# Mutating a minibinder against a Halomonas PAS fold protein

The site on this PAS fold-containing protein from Halomonas posed a problem of mixed chemistry. A largely nonpolar stretch of helix lay beside loops and strands, with arginines and other polar groups nearby. A binder had to cover the greasy surface without stranding those groups away from water.

Target sequence: MTTNPSELTACGSWWEHAPTGQLLVDAQGVVYACNAQLAEWIGRPSSALIGQLASGLFDPASRVVYLGLFAFRMATMGRVDEVHLVLRSVHHDDIPVLSCAARLTVDDERLTQISLLPIYRNNRLESELMYARQAAGKADDERSQALEALEQTKQQLRNIKDVHD

Starting binder, 68 residues: SESLVEAVLNMVEKFSFENQGKAFFLLIRILEKGSPEKLREVLKEMDKAIEDPEKALEIAEKALEKLN

Predicted complex (target, then binder):
């Protein structure tokens, strides 16, 4: 039996109105469900978010981190702790968040639950957390390799885009 | 025309969550060791095989091996 998104949110108002953003992503990286808090931060109704690629919720730099590092940690470790991403918002400045994730299986559907905690108020805190994230990534041999390749090649890809298109 | 960065990310997004990181790593390495033209060729071949994700990943793996 497949559990639909409305049944997953039937845990009452505490999930729907949690002070953190809550996001369920299916095995294809598509938004399966999101709580009211996340929809409010983004400035779009949850019905407009469901069915979209989760990677598209983040700014361009975070899209790279999400697809490269975040997905890699989920595949190798089954969870993600303390990854910095930046949410895009329709009505507000983009929102820097700390993210964590864990696997959730419902009726043979493999879902990933992602929790998002905003860390805004000023750019100094965001900068300090970004430095800590980079340091933690370099401590992990596989993560350090991915981060180095991502940064080097991201710059390369940007330059090549200007010349070859 | 799609930028090369967008082409890479769009291809990676077609993989399951478990395979996105591996796909991204392979494609970045192909660019580093090869060329933008080689990467676009690999992406085109992977797109033809995307209904079989294991085969699409093998295309990237073999392309990288040939560049070593």
């Amino acid at each position: 039996m497949t559990t639909n998104p409305s049944e997953l949110t039937a845990c009452g108002s505490w999930w729907e109105h949690a002070p953190t953003g809550q996001l369920l992503v299916d095995a294809q990286g598509v938004v399966y469900a999101c709580n009211a808090q996340l929809a409010e931060w983004i400035g779009r109704p949850s019905s407009a978010l469901i069915g979209q690629l989760a990677s598209g919720l983040f700014d361009p730099a975070s899209r790279v981190v999400y697809l490269g590092l975040f997905a890699f940690r989920m595949a190798t470790m089954g969870r993600v702790d303390e990854v910095h991403l930046v949410l895009r918002s329709v009505h507000h400045d983009d929102i820097p968040v700390l993210s964590c994730a864990a696997r959730l299986t419902v009726d043979d559907e493999r879902l990933t639950q992602i929790s998002l905690l905003p860390i805004y108020r000023n750019n100094r805190l965001e900068s300090e957390l970004m430095y800590a994230r980079q340091a933690a990534g370099k401590a992990d041999d596989e993560r350090s390799q991915a981060l180095e390749a991502l940064e080097q090649t991201k710059q390369q890809l940007r330059n090549i885009k200007d010349v070859h298109d | 025309s799609e930028s090369l960065v967008e082409a890479v990310l769009n291809m990676v997004e077609k993989f399951s969550f478990e395979n996105q990181g591996k796909a991204f790593f392979l494609l970045i390495r192909i660019l580093e060791k090869g060329s933008p033209e080689k990467l676009r060729e690999v992406l085109k071949e992977m797109d033809k095989a995307i209904e079989d994700p294991e085969k699409a990943l093998e295309i990237a793996e073999k392309a990288l091996e040939k560049l070593n």

All structures and outcomes here came from prediction, and none from experiment. A script chose the mutations, always in the binder, and each variant was built on and compared with the best design so far, called the reference.

## L9I

Binder L9, in the first helix, packed against target R63, V64 and L67. Its isomer isoleucine was disfavored by the calculation, and no reliable pose emerged. Branching closer to the backbone may have fitted poorly in this starting arrangement.

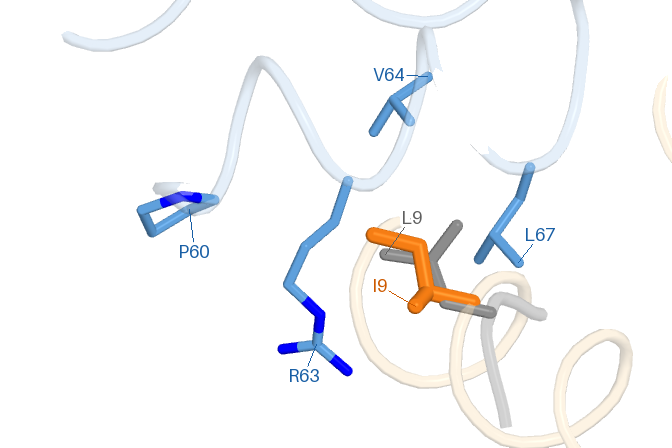
L9I near target R63, V64 and L67, with the old side chain gray, the new one orange and target residues blue. Only one of the repeated predictions is pictured each time, with dashes for its possible hydrogen bonds; the text counts only contacts that most of the models share.

## E2Y/E13I/R29Y/R40Y

Of these binder residues, only E13 had steady contacts: it lay against target L53, S55 and L67, hydrogen-bonded to S55 and formed a salt bridge with R63. The variant was inferior by the score and could not be placed with confidence. Isoleucine can make neither polar interaction, a plausible cost, although the new tyrosines may also have mattered.

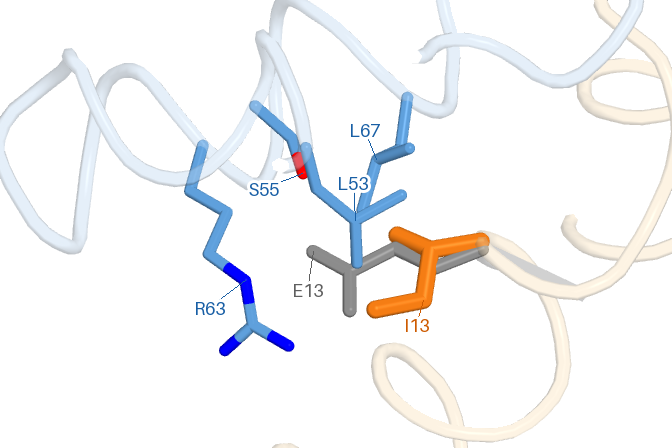
E13I overlaid on the reference pose, near target L53, S55, R63 and L67.

## L4Y/V5I/F17Y

Binder L4 and V5 had no stable contacts. F17, in the second helix, packed against target Y66, A71 and T112 and made a backbone-to-backbone hydrogen bond with A27. The combination was predicted to impair binding, and its placement was uncertain. Tyrosine's hydroxyl might have disturbed the ring's fit, but this variant could not single it out.

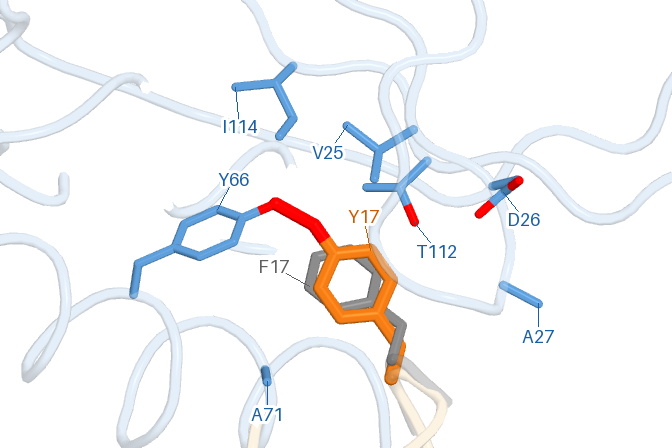
F17Y near target A27, Y66, A71 and T112.

## F15V/Q20I/E32D

Binder loop residue F15 grazed target Q28, binder Q20 brushed target Q28, L67 and A71, and binder E32 had no regular partner. The calculation disfavored the variant and gave no dependable pose. Such light contacts did not explain the loss.

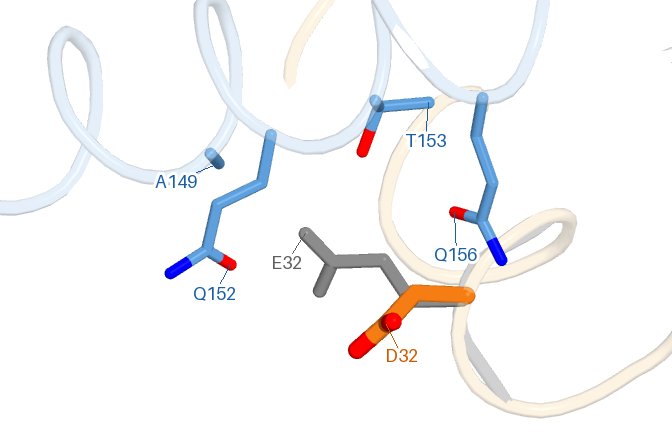
E32D overlaid on the reference pose, near target A149, Q152, T153 and Q156.

## V5M/F25N/I28M/R29K

None of these residues in the binder's first two helices touched the target consistently. The variant was superior by the score and became the reference. The pose shifted, and M5 packed against target V64, while the other mutated positions stayed out of contact. Methionine's longer reach may have extended the nonpolar interface, though its contribution was not isolated.

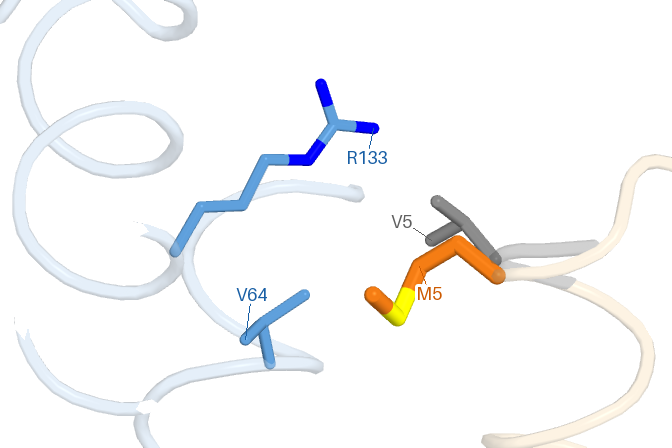
V5M near target V64 and R133, with the old binder overlaid on the new pose.

## L9I/V12A/K29G

Binder L9 rested on target R63, V64 and L67, V12 rested on target L67, and K29 had no steady contact. This set was predicted to improve binding and was carried forward.

The binder shifted again. I9 kept only target L67, and A12 and G29 had no firm partners. Binder F24 gained packing on target L67, and binder N25 hydrogen-bonded to the backbone of target G68. Meanwhile, binder E6 lost its salt bridge and N10 its hydrogen bond to target R63, and E13 stopped packing on target S55. A smaller residue 12 may have let the helices settle differently. Since L9I alone had been disfavored in the starting design, its effect probably depended on its surroundings.

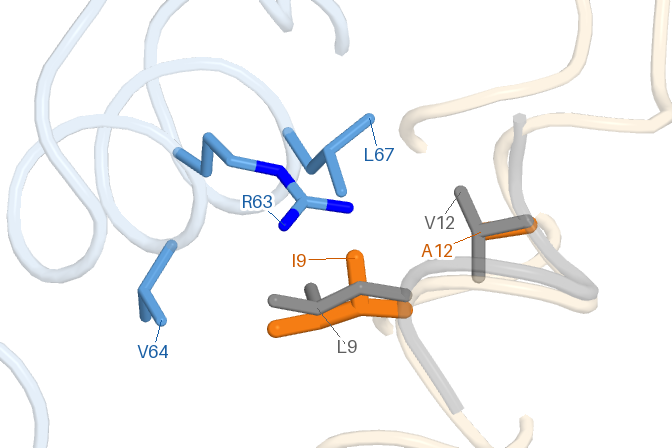
L9I and V12A near target R63, V64 and L67.

## I9Y/G21V/F24Q

Binder I9 packed on target L67, G21 skimmed target L67, A71 and F72, and F24 covered target V64, L67 and G68. The variant was far inferior by the score, with no trustworthy pose. Added bulk at 9 or 21 could have crowded the target helix, while glutamine at 24 would have covered nonpolar surface poorly.

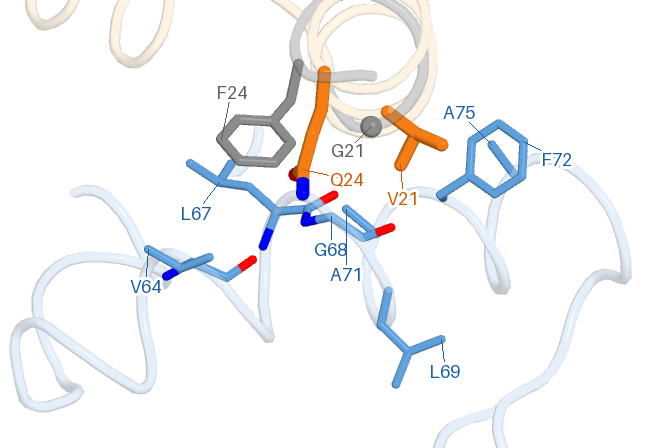
F24Q and G21V overlaid on the reference pose, near target V64, L67, G68, A71 and F72.

## E13A

Binder E13 still lay against target L53 and L67, with its hydrogen bond to S55 and salt bridge to R63. Alanine alone was predicted to impair binding severely, and the model no longer placed the binder confidently. Glutamate probably did two jobs, its methylenes contacting the leucines while its carboxylate satisfied the polar groups. A methyl group could replace neither.

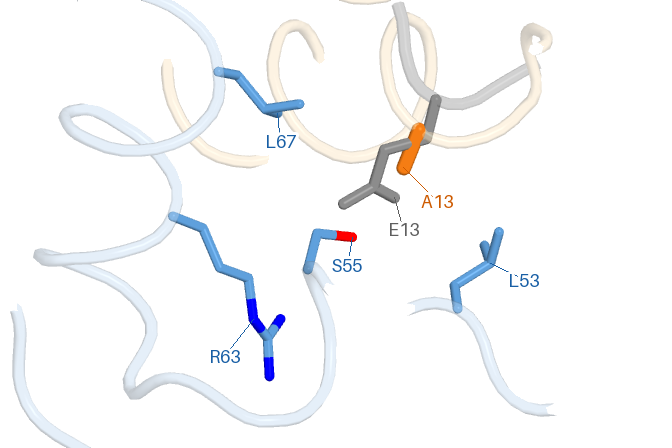
E13A near target L53, S55, R63 and L67.

## E13N/F17Y/K22F

Binder E13 linked target S55 and R63, and K22 lightly touched target F72. Binder F17 now contacted target G29 and M74 as well as A27, Y66, A71 and T112. The calculation strongly disfavored the variant, leaving the pose unresolved. Asparagine is shorter than glutamate and uncharged, so it could not have kept the salt bridge, but either aromatic mutation might also have hurt.

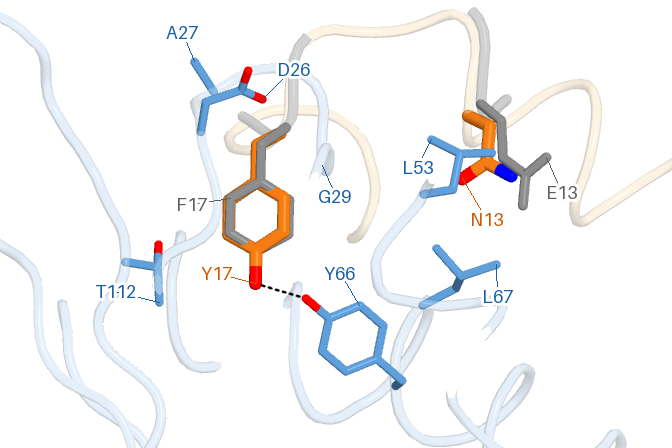
F17Y and E13N near target A27, G29, L53, Y66, L67 and T112.

## N10Q/E13M/F24K

Binder N10 only brushed target R63, E13 paired with that arginine, and F24 lay over target V64, L67 and G68. By the score the variant was greatly inferior, and no convincing complex formed. Methionine offered length without a carboxylate, and lysine brought charge to a greasy patch. Either could have accounted for the loss.

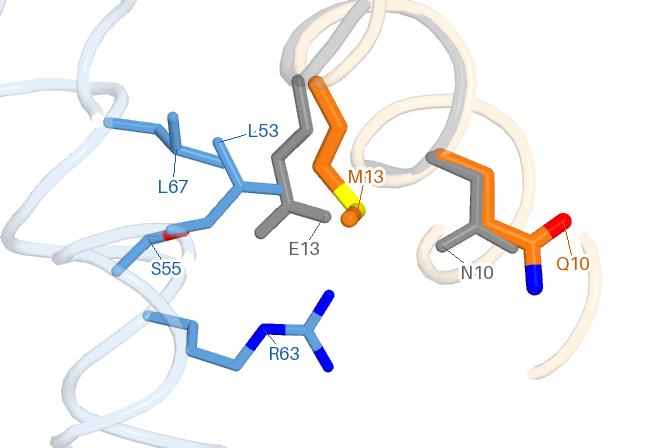
E13M and N10Q overlaid on the reference pose, near target L53, S55, R63 and L67.

## A7Q

A7, in the binder's first helix, had no persistent target contact. Glutamine was favored by the calculation and joined the reference. It made no steady contact either, so the interface offered no explanation.

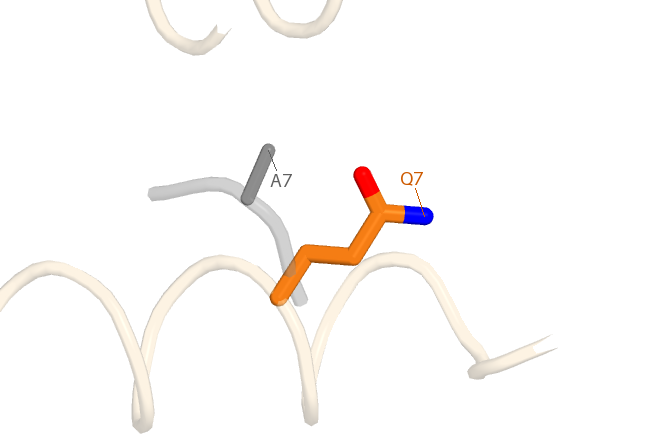
A7Q, with no target residue close enough to draw.

## I9T/A12R/G21L

Binder I9 packed against target L67, A12 grazed it, and G21 lay lightly against target L67, A71 and F72. A large drop in binding was predicted, with no reliable placement. Threonine reduced the nonpolar surface at 9, while arginine and leucine added bulk close to the target helix. Both variants that enlarged G21 fared badly, suggesting limited room, although neither tested it alone.

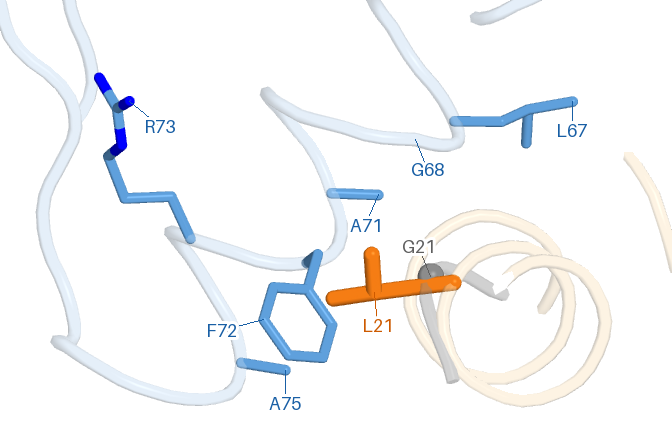
G21L overlaid on the reference pose, near target L67, G68, A71 and F72.

## F17Y/E18Y/K22L

Binder F17 sat among target G29, Y66, A71, M74 and T112. Binder E18 made glancing contact with target A27 and A75, as did binder K22 with target F72. The variant was heavily disfavored by the calculation and its pose was uncertain. F17Y was again a suspect, still entangled with other mutations.

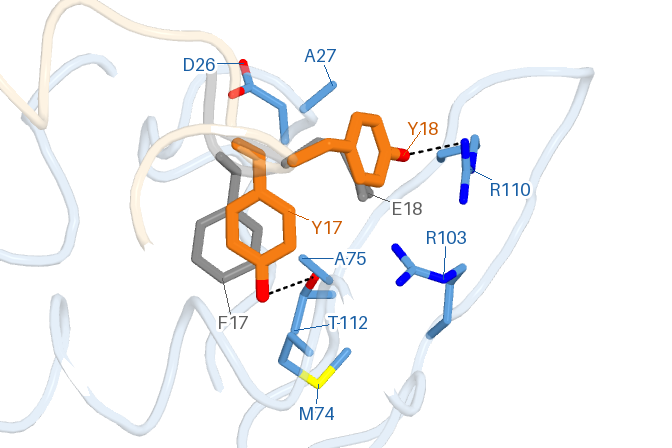
F17Y and E18Y near target A27, M74, A75, R103, R110 and T112.

## F17Y

Here only binder F17 changed, with its ring among those same target residues and its backbone bonded to target A27. Tyrosine was far inferior by the score, and confidence in the pose vanished. One added hydroxyl was therefore enough, perhaps because the pocket lacked room for it or a hydrogen-bonding partner. This could also have explained the earlier variants containing F17Y.

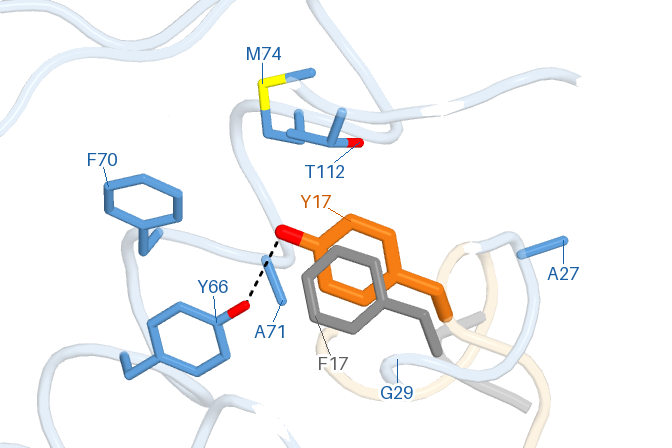
F17Y near target A27, G29, Y66, A71, M74 and T112.

## L31Q

L31, in the binder's second helix, had no lasting target contact. The mutation was predicted to improve binding and was kept. Q31 also stayed off the target, so any benefit was presumably indirect, perhaps through the binder's own fold.

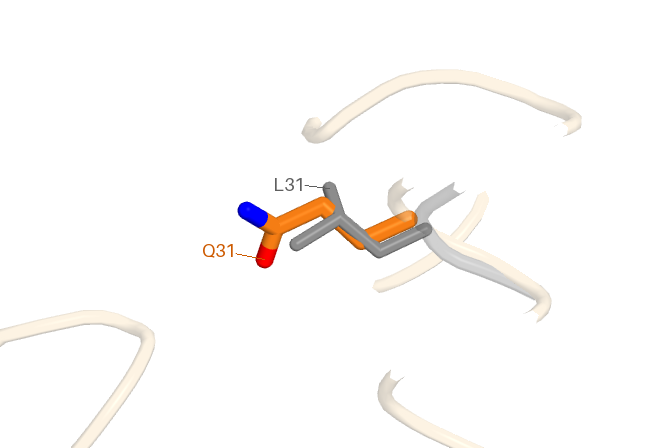
L31Q, with no target residue near enough to show.

## E65K

E65, in the binder's fourth helix, did not engage the target. Reversing its charge left the score about the same, and the reference retained glutamate. K65 found no partner either, consistent with a position outside the interface.

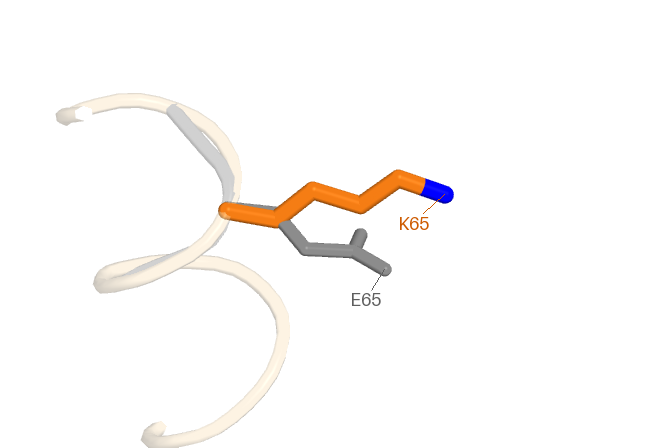
E65K with the old binder overlaid on the new pose and no target residue in drawing range.

## F17W

Binder F17 occupied the pocket lined by target G29, Y66, A71, M74 and T112. The calculation disfavored tryptophan by a wide margin and produced no credible pose. Like tyrosine, tryptophan is larger than phenylalanine and carries a polar group, so both results suggested a snug pocket suited to a plain phenyl ring.

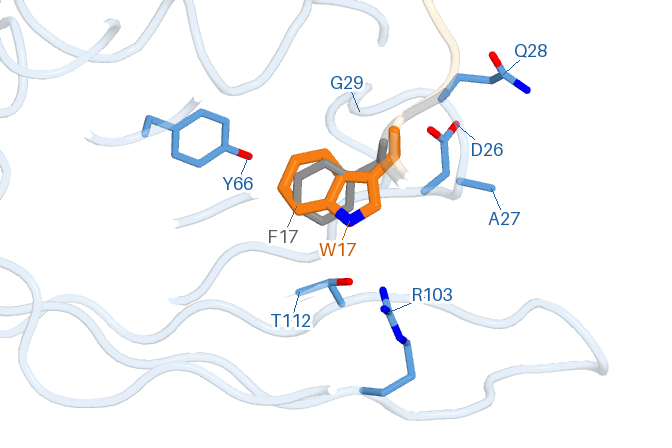
F17W near target A27, G29, Y66, R103 and T112.

## M5L/E18D/E41K

By now binder M5 only grazed target V64. Binder E18 brushed target A27 and A75, and E41, in the third helix, had no steady contact. The variant was superior by the score and became the reference. L5 packed against target V64, D18 formed a salt bridge with target R103, and K41 remained uninvolved. The shorter acid may have presented its carboxylate better, though firmer packing at 5 could equally have helped.

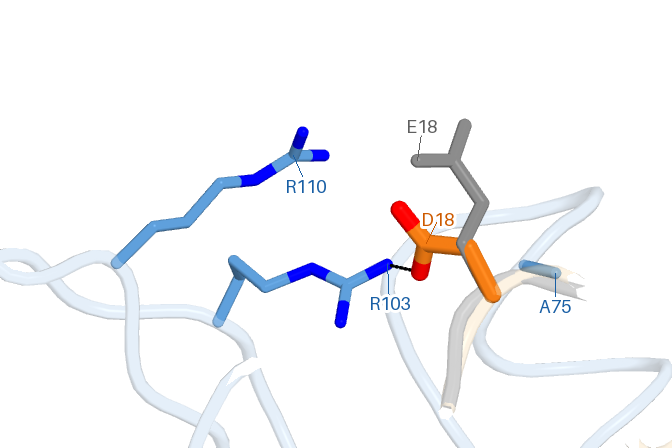
E18D near target A75, R103 and R110.

## M11L/N19K/N25S/D47E

Binder N25 packed on target G68 and hydrogen-bonded to its backbone, while binder M11, N19 and D47 had no stable contacts. The set was predicted to impair binding greatly and was dropped. None of the new residues touched the target steadily. Serine was probably too short to reach G68, making N25S the likeliest cause, though it was not tested alone.

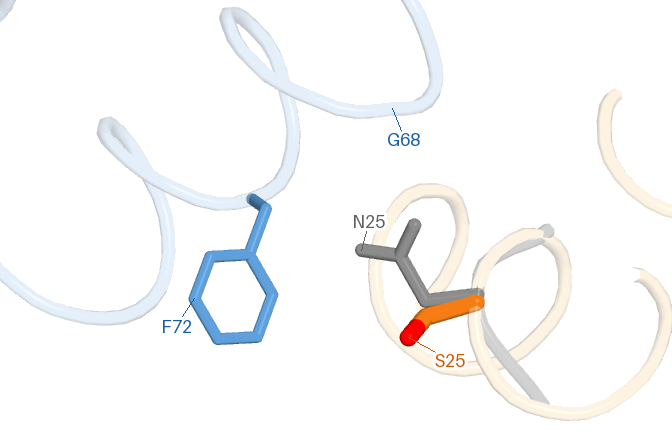
N25S near target G68 and F72.

## The resulting design

The best design overall was the M5L/E18D/E41K variant, far superior to the start by the score and with a confidently predicted interface. Relative to the start, it carried V5L/A7Q/L9I/V12A/E18D/F25N/I28M/R29G/L31Q/E41K.

Final binder sequence: SESLLEQVINMAEKFSFDNQGKAFNLLMGIQEKGSPEKLRKVLKEMDKAIEDPEKALEIAEKALEKLN

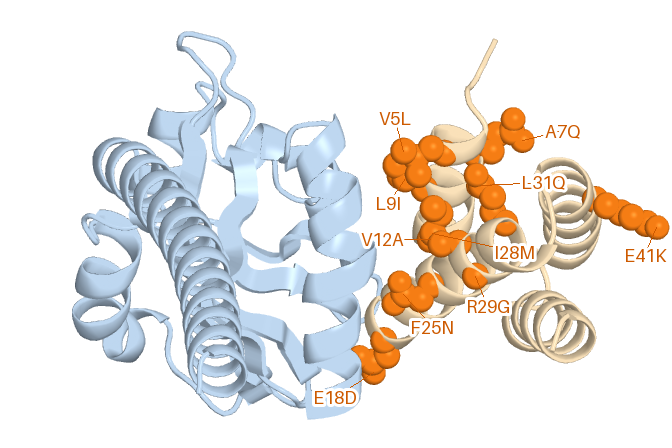
The final complex, with the target pale blue, the binder pale orange and side chains that differ from the start as orange spheres.

## What the predictions favored at this site

Single mutations gave the clearest evidence for binder positions 13 and 17. The predictions favored glutamate at 13, lying across target L53 and L67 while engaging S55 and R63. At 17 they favored phenylalanine, packed among target G29, Y66, A71, M74 and T112 with its backbone bonded to A27.

Support for the rest came from combined mutations and modelled contacts. Nonpolar binder residues L5, I9 and F24 covered the target helix around V64, L67 and G68, with binder Q20 also resting on target L67. Binder positions 12 and 21 stayed small. Asparagine at 25 reached the backbone of target G68, and aspartate at 18 paired with target R103.

The calculations argued most firmly against removing the glutamate at 13 or enlarging the ring at 17. More tentatively, they disfavored bulk at 21, polar or charged side chains at 24, and shortening the asparagine at 25.